Mutations in an antibody Fv against a bacterial HepT-like domain-containing protein

The target was a bacterial HepT-like domain-containing protein: MASHRSLSIVDFDNSHGYFRERILTEGKILVSIDILKQEVAFGLENLNKIYGNIETFAKLEVDPKIKISALTYECLGYYNAIEHLIIRFLKYLSIELPTGKFSHRDTLRQFDILLNKRNVAGFQETVIIITNLMAFRHVATKIYGFLIDADKLNAIVGDINIYHSEIEQLFCDLLDIF

The starting Fv, with its heavy (HC) and light (LC) chains each numbered sequentially, was: VH: QVQLVQSGAEVKKPGSSVKVSCKASGGFFNNPQFSWVRQAPGQGLEWMGWINPILGTTNYAQKFQGRVIITADESSNTAYMELNSLKSEDTAVYYCAKMIERSVLENGKYYTRFSSIWGQGTMVTVSS VL: DIVLTQTPLSLPVSLGDQASISCRSSQSLVDRNGKTYFHWYLQKPGQSPKLLIYKVSNRASGVPDRFSGSGSGTDFTLKISRVEAEDLGVYFCSQVDPLFTYTFGAGTKLELK

Structure prediction before any mutation:
């Protein structure tokens, strides 16, 4: 993005769908809808790559400790990719990103509020699953990998397999509102 | 093994408030959400609202908006439903409920199995 | 605003009969994603309600295969292939709208003749 570029600020509302742009030199960011579309497409591509790794690693015939470590890492990355997608929408809407001890929970809470305000169809079931992925990430980042409960990990892997398409669709549906 | 245990029956006067508790115990809950449903004597089921205790988000039925407050204490795995400005037509059994989700792998494909857990119900009688 | 109309309201049966319960929605229940959040519950005498069928046709955990759900759009059916004594009670249909609010049908009482 070019610094010092002269840009007009266009205030978009729901009735007109105005284009938003970022002005980097003033410490304010205006995000265009085309930039958001590109960022979401890239984020979904990354999410799909991680999903593919989870599918592949779940089928490996290797030492269970290796398999658990590989799947745990991919599941952490899966949640992180979702959160990065959420953050792109919050930034586009100029919503202040949560900070501090509960930043992940508060980020997901802001996403839930956004989906509700925009009447995104059927979002609550998907947000419930994302909440469980976040909770797993929180625990998994605080213990040694060999202490990961294999049954819990398998449940998370199962949830990702079942809900991956719905998670992608959730972000696509939200993007289509803008 | 997985249970929702509610607080005991209550008798209330019109214009007062009631707060019913619902404690979840005995297992892991994939779905953190608590729903509240009531049933007047001889009548059907009426949804009141739900809470996601992890996020603190709620949703209330239009009929109860402004009179119902649903809260939760994540640390004790307990949800609460408070109903204000009680009337005689609020006499009912009040249930809490949770959906239970399990992911299973069968024949190389993942499926979700759902069930529900309901509390035993709390009778609230509103009489003058 | 969505109304679920169950028919019949009372269904007398003999053990071993096939039973069929209908639920009609005032609006299509198919969401933007093609999903239909339509469920069946059973409340046995003196018990709390229990999920029987979720998302039109999926049996909840522990539900026998004599129960089946079908339908689409506005018309939904619950069938019991051979009624057993433990199946007696009140059956409720329910739906979840796009704002994730719930409504229930009035109930169908399955009872012995």
């Amino acid at each position: 993005m070019a610094s010092h570029r002269s840009l007009s600020i266009v205030d978009f509302d729901n009735s007109h769908g105005y284009f938003r742009e970022r002005i980097l030199t003033e410490g304010k960011i205006l995000v265009s809808i085309d930039i958001l579309k590109q960022e979401v497409a890239f984020g979904l591509e990354n999410l799909n790559k991680i999903y593919g790794n989870i599918e592949t690693f779940a089928k490996l015939e290797v030492d269970p400790k290796i398999k658990i470590s590989a799947l745990t890492y991919e599941c952490l990355g899966y949640y992180n990719a979702i959160e990065h997608l959420i953050i792109r929408f919050l930034k586009y809407l100029s919503i202040e990103l949560p900070t501090g001890k509960f930043s992940h929970r508060d980020t997901l809470r802001q996403f839930d509020i956004l989906l509700n305000k925009r009447n995104v169809a059927g979002f609550q079931e998907t947000v419930i699953i994302i909440t469980n992925l976040m909770a797993f990430r929180h625990v998994a980042t605080k213990i040694y990998g060999f202490l990961i409960d294999a049954d819990k990990l398998n449940a998370i892997v199962g949830d990702i397999n079942i809900y991956h398409s719905e998670i992608e669709q959730l972000f696509c549906d939200l993007l289509d509102i803008f | 093994q997985v249970q929702l245990v509610q607080s005991g029956a209550e008798v209330k006067k019109p214009g007062s408030s009631v707060k019913v508790s619902c404690k979840a115990s005995g297992g892991f809950f994939n779905n953190p959400q608590f729903s509240w449903v009531r049933q007047a004597p001889g009548q059907g089921l009426e949804w009141m609202g739900w809470i996601n205790p992890i996020l603190g988000t709620t949703n209330y039925a239009q009929k109860f908006q402004g009179r119902v407050i649903i809260t939760a204490d994540e640390s004790s795995n307990t949800a609460y439903m408070e109903l204000n400005s009680l009337k005689s037509e609020d006499t009912a059994v009040y249930y809490c409920a949770k959906m239970i989700e399990r992911s299973v792998l069968e024949n190389g494909k993942y499926y979700t199995r759902f069930s529900s857990i309901w509390g035993q119900g709390t009778m609230v009688t509103v009489s003058s | 605003d969505i109304v679920l109309t169950q028919t019949p309201l009372s269904l007398p049966v003999s053990l071993g009969d096939q039973a069929s319960i209908s639920c009609r929605s005032s609006q299509s229940l198919v969401d933007r994603n093609g999903k239909t959040y339509f469920h069946w519950y059973l409340q046995k005498p003196g018990q709390s309600p229990k999920l029987l069928i979720y998302k039109v046709s999926n049996r909840a955990s522990g539900v026998p295969d004599r129960f089946s759900g079908s339908g689409s759009g506005t018309d939904f059916t619950l069938k019991i292939s051979r009624v057993e004594a433990e199946d007696l009670g009140v059956y409720f249909c329910s739906q979840v709208d796009p704002l994730f609010t719930y409504t229930f049908g009035a109930g169908t009482k399955l009872e012995l003749k």

All structures were predicted, and every binding outcome was computed from their interfaces rather than measured.

The first mutant changed HC threonine 57 to glutamate and HC tyrosine 111 to glutamine, and the predicted binding call was a large loss against the starting baseline. HC Thr57 had rested against target Asp112, so glutamate brought like charges together, a plausible source of repulsion. HC residue 111 only grazed target Ile162 in either form.

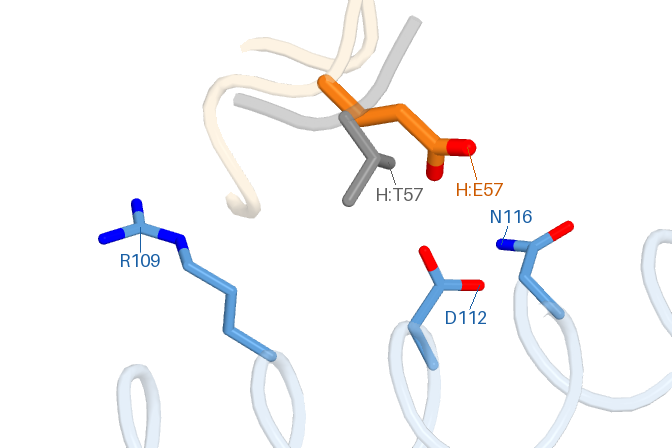
HC threonine 57 to glutamate near target Arg109 and Asp112, with the old side chain gray, the new one orange and target residues blue. Only one of the repeated predictions is pictured each time, with dashes for its possible hydrogen bonds; the description keeps to bonds found in a majority of the models.

The binder bearing HC phenylalanine 28 to tyrosine and HC leucine 55 to isoleucine was predicted to perform much like the baseline. HC Tyr28 kept the contact with target Lys152. HC Ile55 retained the packing with target Leu108 and the backbone hydrogen bond to Arg109, and also reached Arg105 and Asp112. These conservative mutations were not kept.

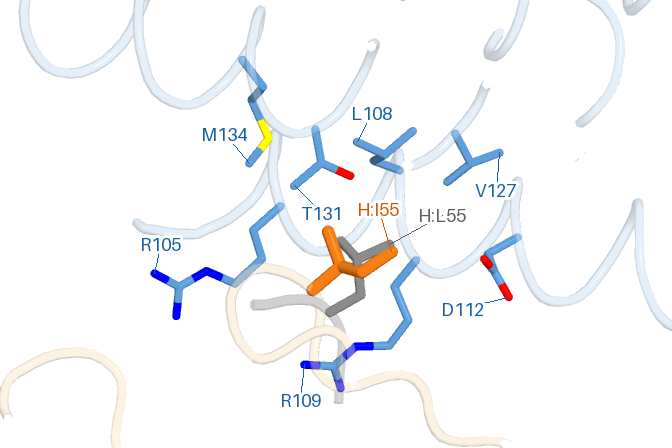
HC leucine 55 to isoleucine among target Arg105, Leu108, Arg109 and Asp112.

Under HC serine 103 to glutamine and HC tyrosine 110 to arginine, modelled binding was severely impaired. HC Ser103 had hydrogen-bonded to target Asp159, which the longer glutamine merely brushed. The HC Tyr110 ring had lain against target Gly158, Asn161 and Ile162, whereas arginine found no stable partner. Either loss could have contributed.

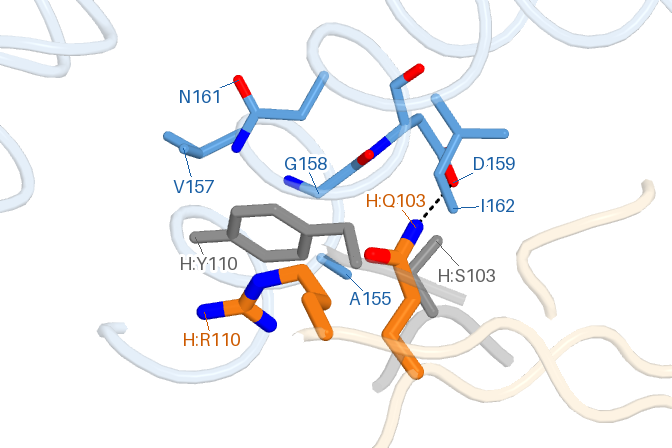
HC serine 103 to glutamine and HC tyrosine 110 to arginine near target Gly158, Asp159, Asn161 and Ile162.

Taken together, HC glutamine 33 to leucine and LC arginine 32 to lysine were a predicted improvement. Leucine in CDR-H1 settled against target Ile128, a nonpolar side chain that glutamine had only skimmed. LC Lys32 formed a salt bridge with target Asp173, where arginine had simply made contact. Both pairings suited the target's chemistry, and this mutant became the baseline.

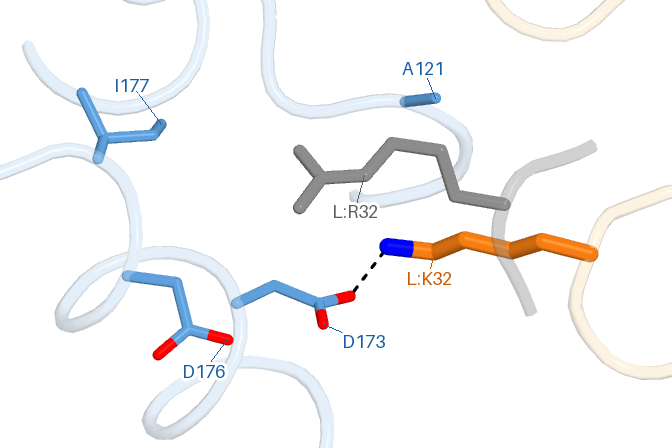
LC arginine 32 to lysine near target Ala121 and Asp173.

Mutating HC serine 103 to proline and LC phenylalanine 100 to lysine left predicted binding about as it was. Proline gave up the hydrogen bond to target Asp159 but lay against Ala155 and Gly158. Lysine kept the contact with target Gln124 while losing Glu125 and Ile128. A restored salt bridge between LC Lys35 and target Glu125 may have compensated. The baseline stood.

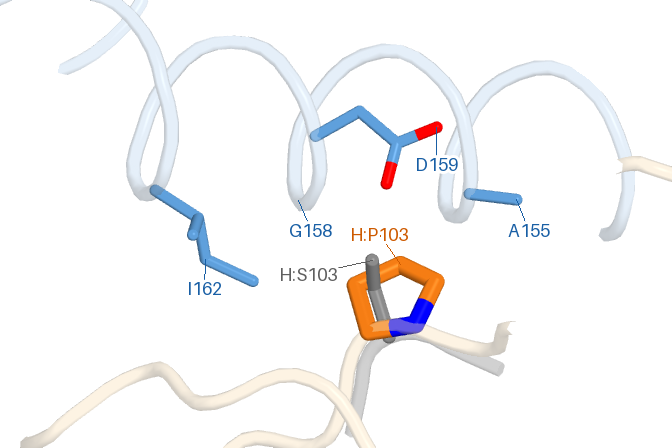
HC serine 103 to proline near target Ala155, Gly158 and Asp159.

With HC tryptophan 50 to serine and HC leucine 55 to lysine, expected engagement with the target faded sharply. No reliable complex emerged, so only the old contacts offered clues. Serine removed a large CDR-H2 ring that had met target Gln124. Lysine put a positive charge where leucine had touched target Leu108, close to the positive Arg105 and Arg109.

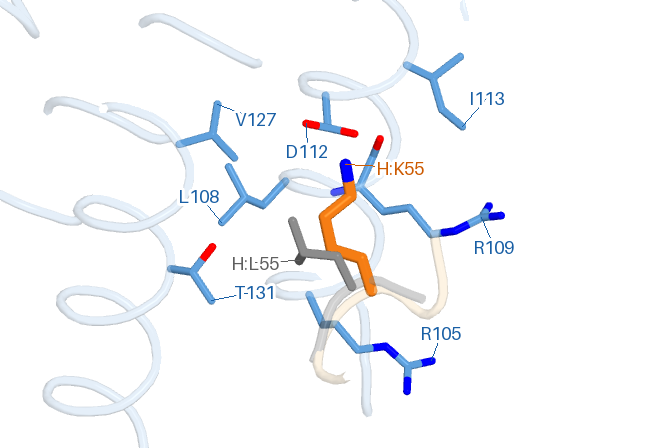
HC leucine 55 to lysine, overlaid on the earlier pose, near target Arg105, Leu108 and Arg109.

For HC asparagine 30 to arginine with LC proline 98 to alanine, the computed call was a gain. HC residue 30 exchanged a backbone hydrogen bond to target Asn132 for contact with Ile129 and a salt bridge to Asp159, as befits a long side chain with a charged tip. LC Ala98 preserved proline's main-chain hydrogen bond with target Gly122. Both mutations entered the baseline.

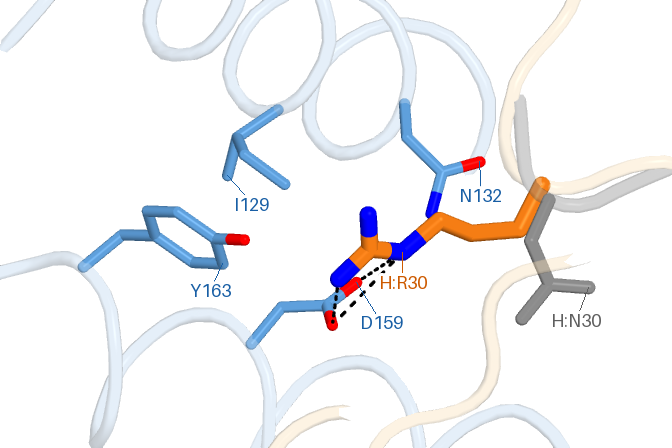
HC asparagine 30 to arginine near target Ile129, Asn132 and Asp159.

The mutant bearing HC arginine 102 to leucine and LC alanine 98 to proline fell far below the baseline in the predictions. HC Leu102 made only glancing contact with target Ile129 and Tyr163, and LC Pro98 lost the bond with target Gly122. LC Tyr37 also lost its hydrogen bond to target Glu125. Since proline had supported the Gly122 bond earlier, its ring alone was an incomplete explanation.

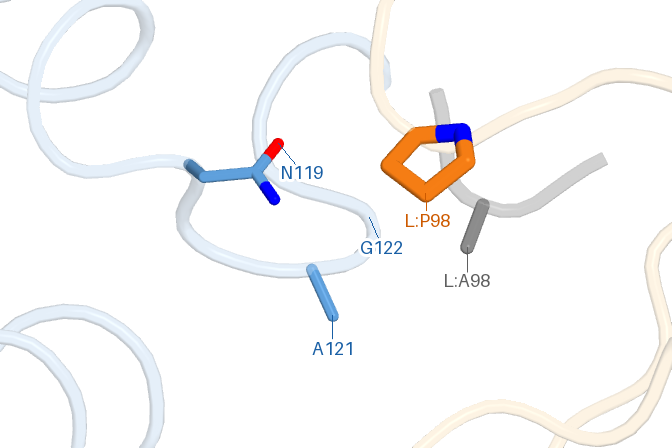
LC alanine 98 to proline near target Asn119, Ala121 and Gly122.

Under HC serine 115 to tyrosine and LC leucine 99 to aspartate, predicted binding improved. HC residue 115 had no lasting target contact in either form. LC Leu99 had made a backbone hydrogen bond to target Gln124, whereas aspartate bonded to the backbone of Gly122, Phe123 and Gln124. A carboxylate is well suited to the free amide groups where a loop enters a helix, which may explain the gain. The binder shifted position, bringing HC Tyr111 against target Glu125, and both mutations were carried forward.

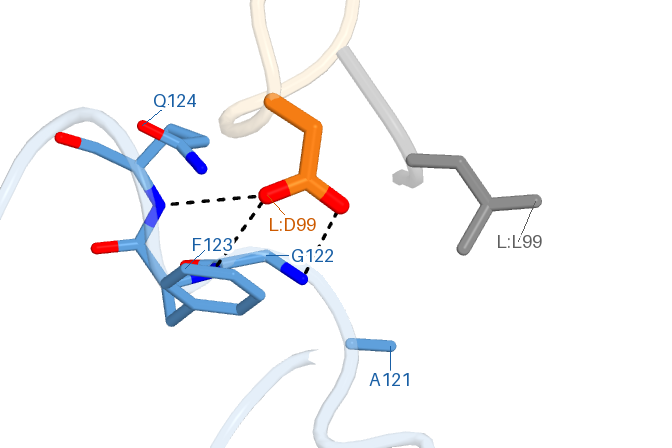
LC leucine 99 to aspartate beside target Gly122, Phe123 and Gln124, with the old binder overlaid on the new pose.

Together, LC aspartate 99 to serine and LC phenylalanine 100 to arginine were a major predicted setback. Serine bonded to target Asn119 instead of the backbone aspartate had held. Arginine left target Glu125 and Ile128, gaining a salt bridge with Asp112 and a hydrogen bond to Asn116. The binder moved, and the new bonds apparently failed to replace the old arrangement.

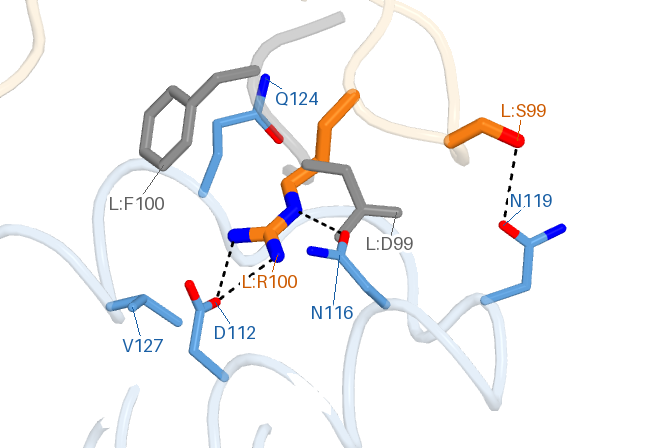
LC aspartate 99 to serine and LC phenylalanine 100 to arginine near target Asp112, Asn116, Asn119 and Gln124, with the old binder overlaid on the new pose.

Changing LC asparagine 33 to histidine and LC alanine 98 to histidine weakened modelled binding. LC His33 kept the hydrogen bond to target Glu166. LC His98 retained alanine's contact with target Gly122 and its main-chain bond with Glu125, and added a bond to that glutamate. The local contacts did not explain the decline, although HC Tyr111 lost its backbone hydrogen bond to target Tyr163.

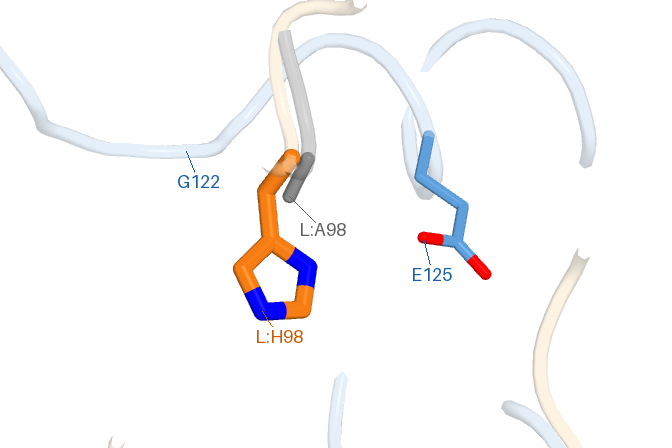
LC alanine 98 to histidine beside target Gly122 and Glu125.

With HC proline 32 to leucine and LC alanine 98 to serine, predicted engagement faded. Serine reproduced alanine's contacts. Leucine, however, abandoned proline's place against target Ile128 and only brushed Asn132, while HC Arg30 lost the backbone hydrogen bond it had regained with that asparagine.

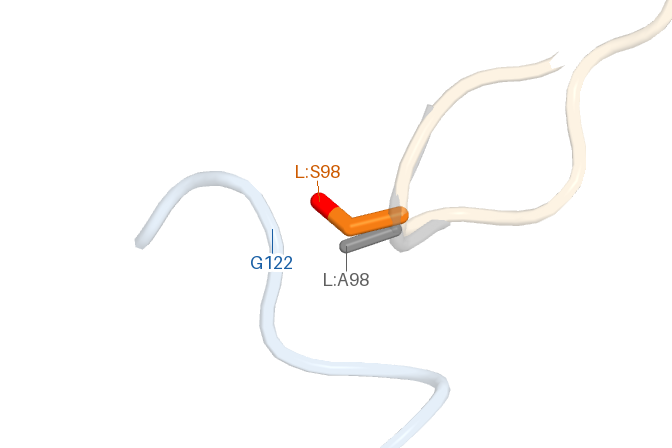
LC alanine 98 to serine beside target Gly122.

For HC proline 32 to leucine with HC glycine 108 to valine, the computed call was essentially no change. This time leucine moved from target Ile128 to Thr131, and valine lost only glycine's faint contact with target Ile162. Leucine therefore seemed tolerable in some settings and could not simply be blamed for the preceding result. Neither mutation was kept.

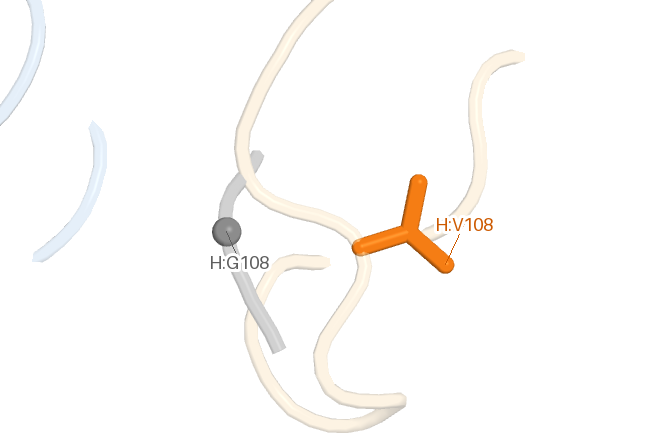
HC glycine 108 to valine, with the old binder overlaid on the new pose and no target residue near enough to draw.

The binder bearing HC leucine 33 to aspartate and HC threonine 57 to leucine was predicted to underperform the baseline by a wide margin. Aspartate put a charge beside the nonpolar target Ile128 and largely lost the contact, and neighboring HC Pro32 let go as well. HC Leu57 still met target Asp112, though it lacked threonine's hydroxyl. Disruption around Ile128 seemed the likelier cause.

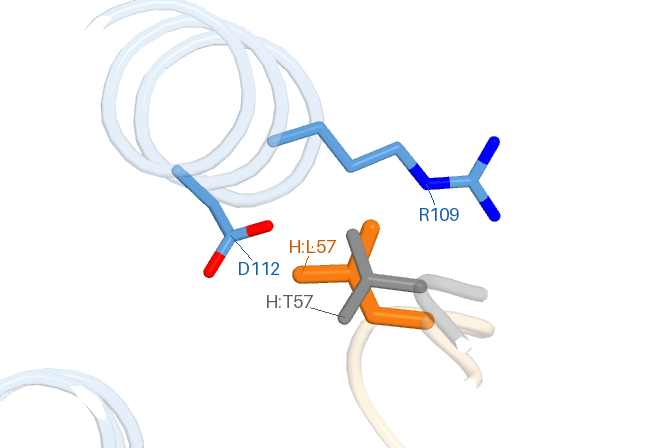
HC threonine 57 to leucine near target Arg109 and Asp112.

Under LC aspartate 99 to leucine and LC phenylalanine 100 to serine, expected binding was greatly impaired. Leucine's side chain could not accept hydrogen bonds from the target backbone and found no steady contact. Serine kept target Gln124 but lost Glu125 and Ile128, and the binder shifted. Both mutants that removed LC Asp99 also removed LC Phe100, so the two costs could not be separated.

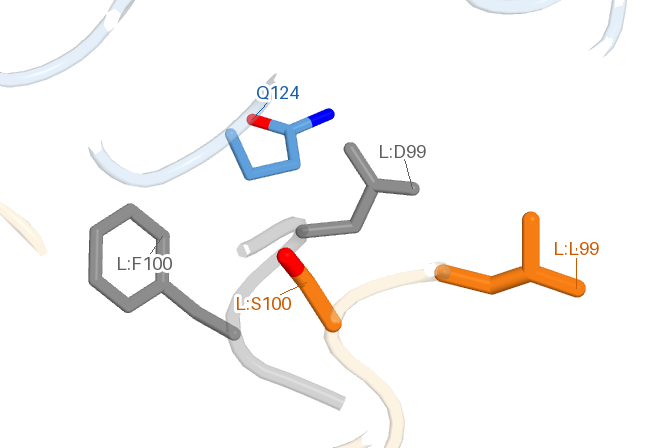
LC aspartate 99 to leucine and LC phenylalanine 100 to serine near target Gln124, with the old binder overlaid on the new pose.

The best design carried HC Arg30, Leu33 and Tyr115 with LC Lys32, Ala98 and Asp99. It had a confidently modelled interface and was predicted to bind far better than the start. Its sequence was: VH: QVQLVQSGAEVKKPGSSVKVSCKASGGFFRNPLFSWVRQAPGQGLEWMGWINPILGTTNYAQKFQGRVIITADESSNTAYMELNSLKSEDTAVYYCAKMIERSVLENGKYYTRFYSIWGQGTMVTVSS VL: DIVLTQTPLSLPVSLGDQASISCRSSQSLVDKNGKTYFHWYLQKPGQSPKLLIYKVSNRASGVPDRFSGSGSGTDFTLKISRVEAEDLGVYFCSQVDADFTYTFGAGTKLELK

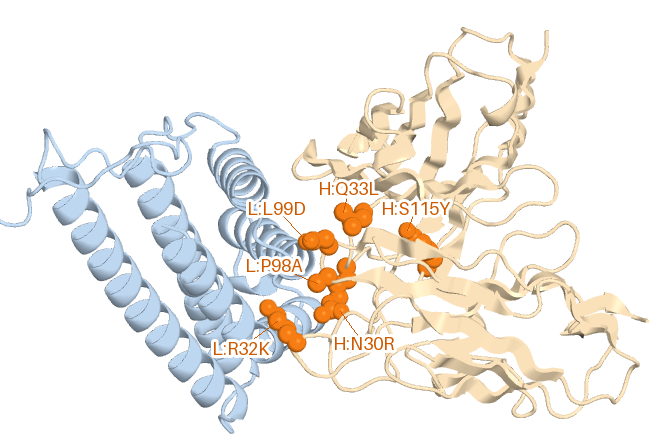
The final complex, with the target pale blue, the binder pale orange and side chains that differ from the start as orange spheres.

Although paired mutations left individual credit uncertain, the predictions favored nonpolar cover for target Ile128, supplied by HC Pro32, Leu33 and Tyr111 and LC Phe100. They favored a carboxylate at LC 99 for the target backbone from Gly122 to Gln124, with alanine at LC 98 beside it. Acidic target residues were matched by positive or hydrogen-bonding side chains: HC Arg30 for Asp159, HC Arg113 for Glu125 and LC Asn33 for Glu166. The favored design also kept aromatic rings at HC 50 and HC 110, against target Gln124 and Ile162 respectively, a branched aliphatic residue at HC 55 for target Leu108, and threonine at HC 57.

The predictions argued against an acid facing target Asp112 or Ile128, a lysine near target Arg105 and Arg109, and trading established packing and backbone bonds for new polar contacts that displaced the binder.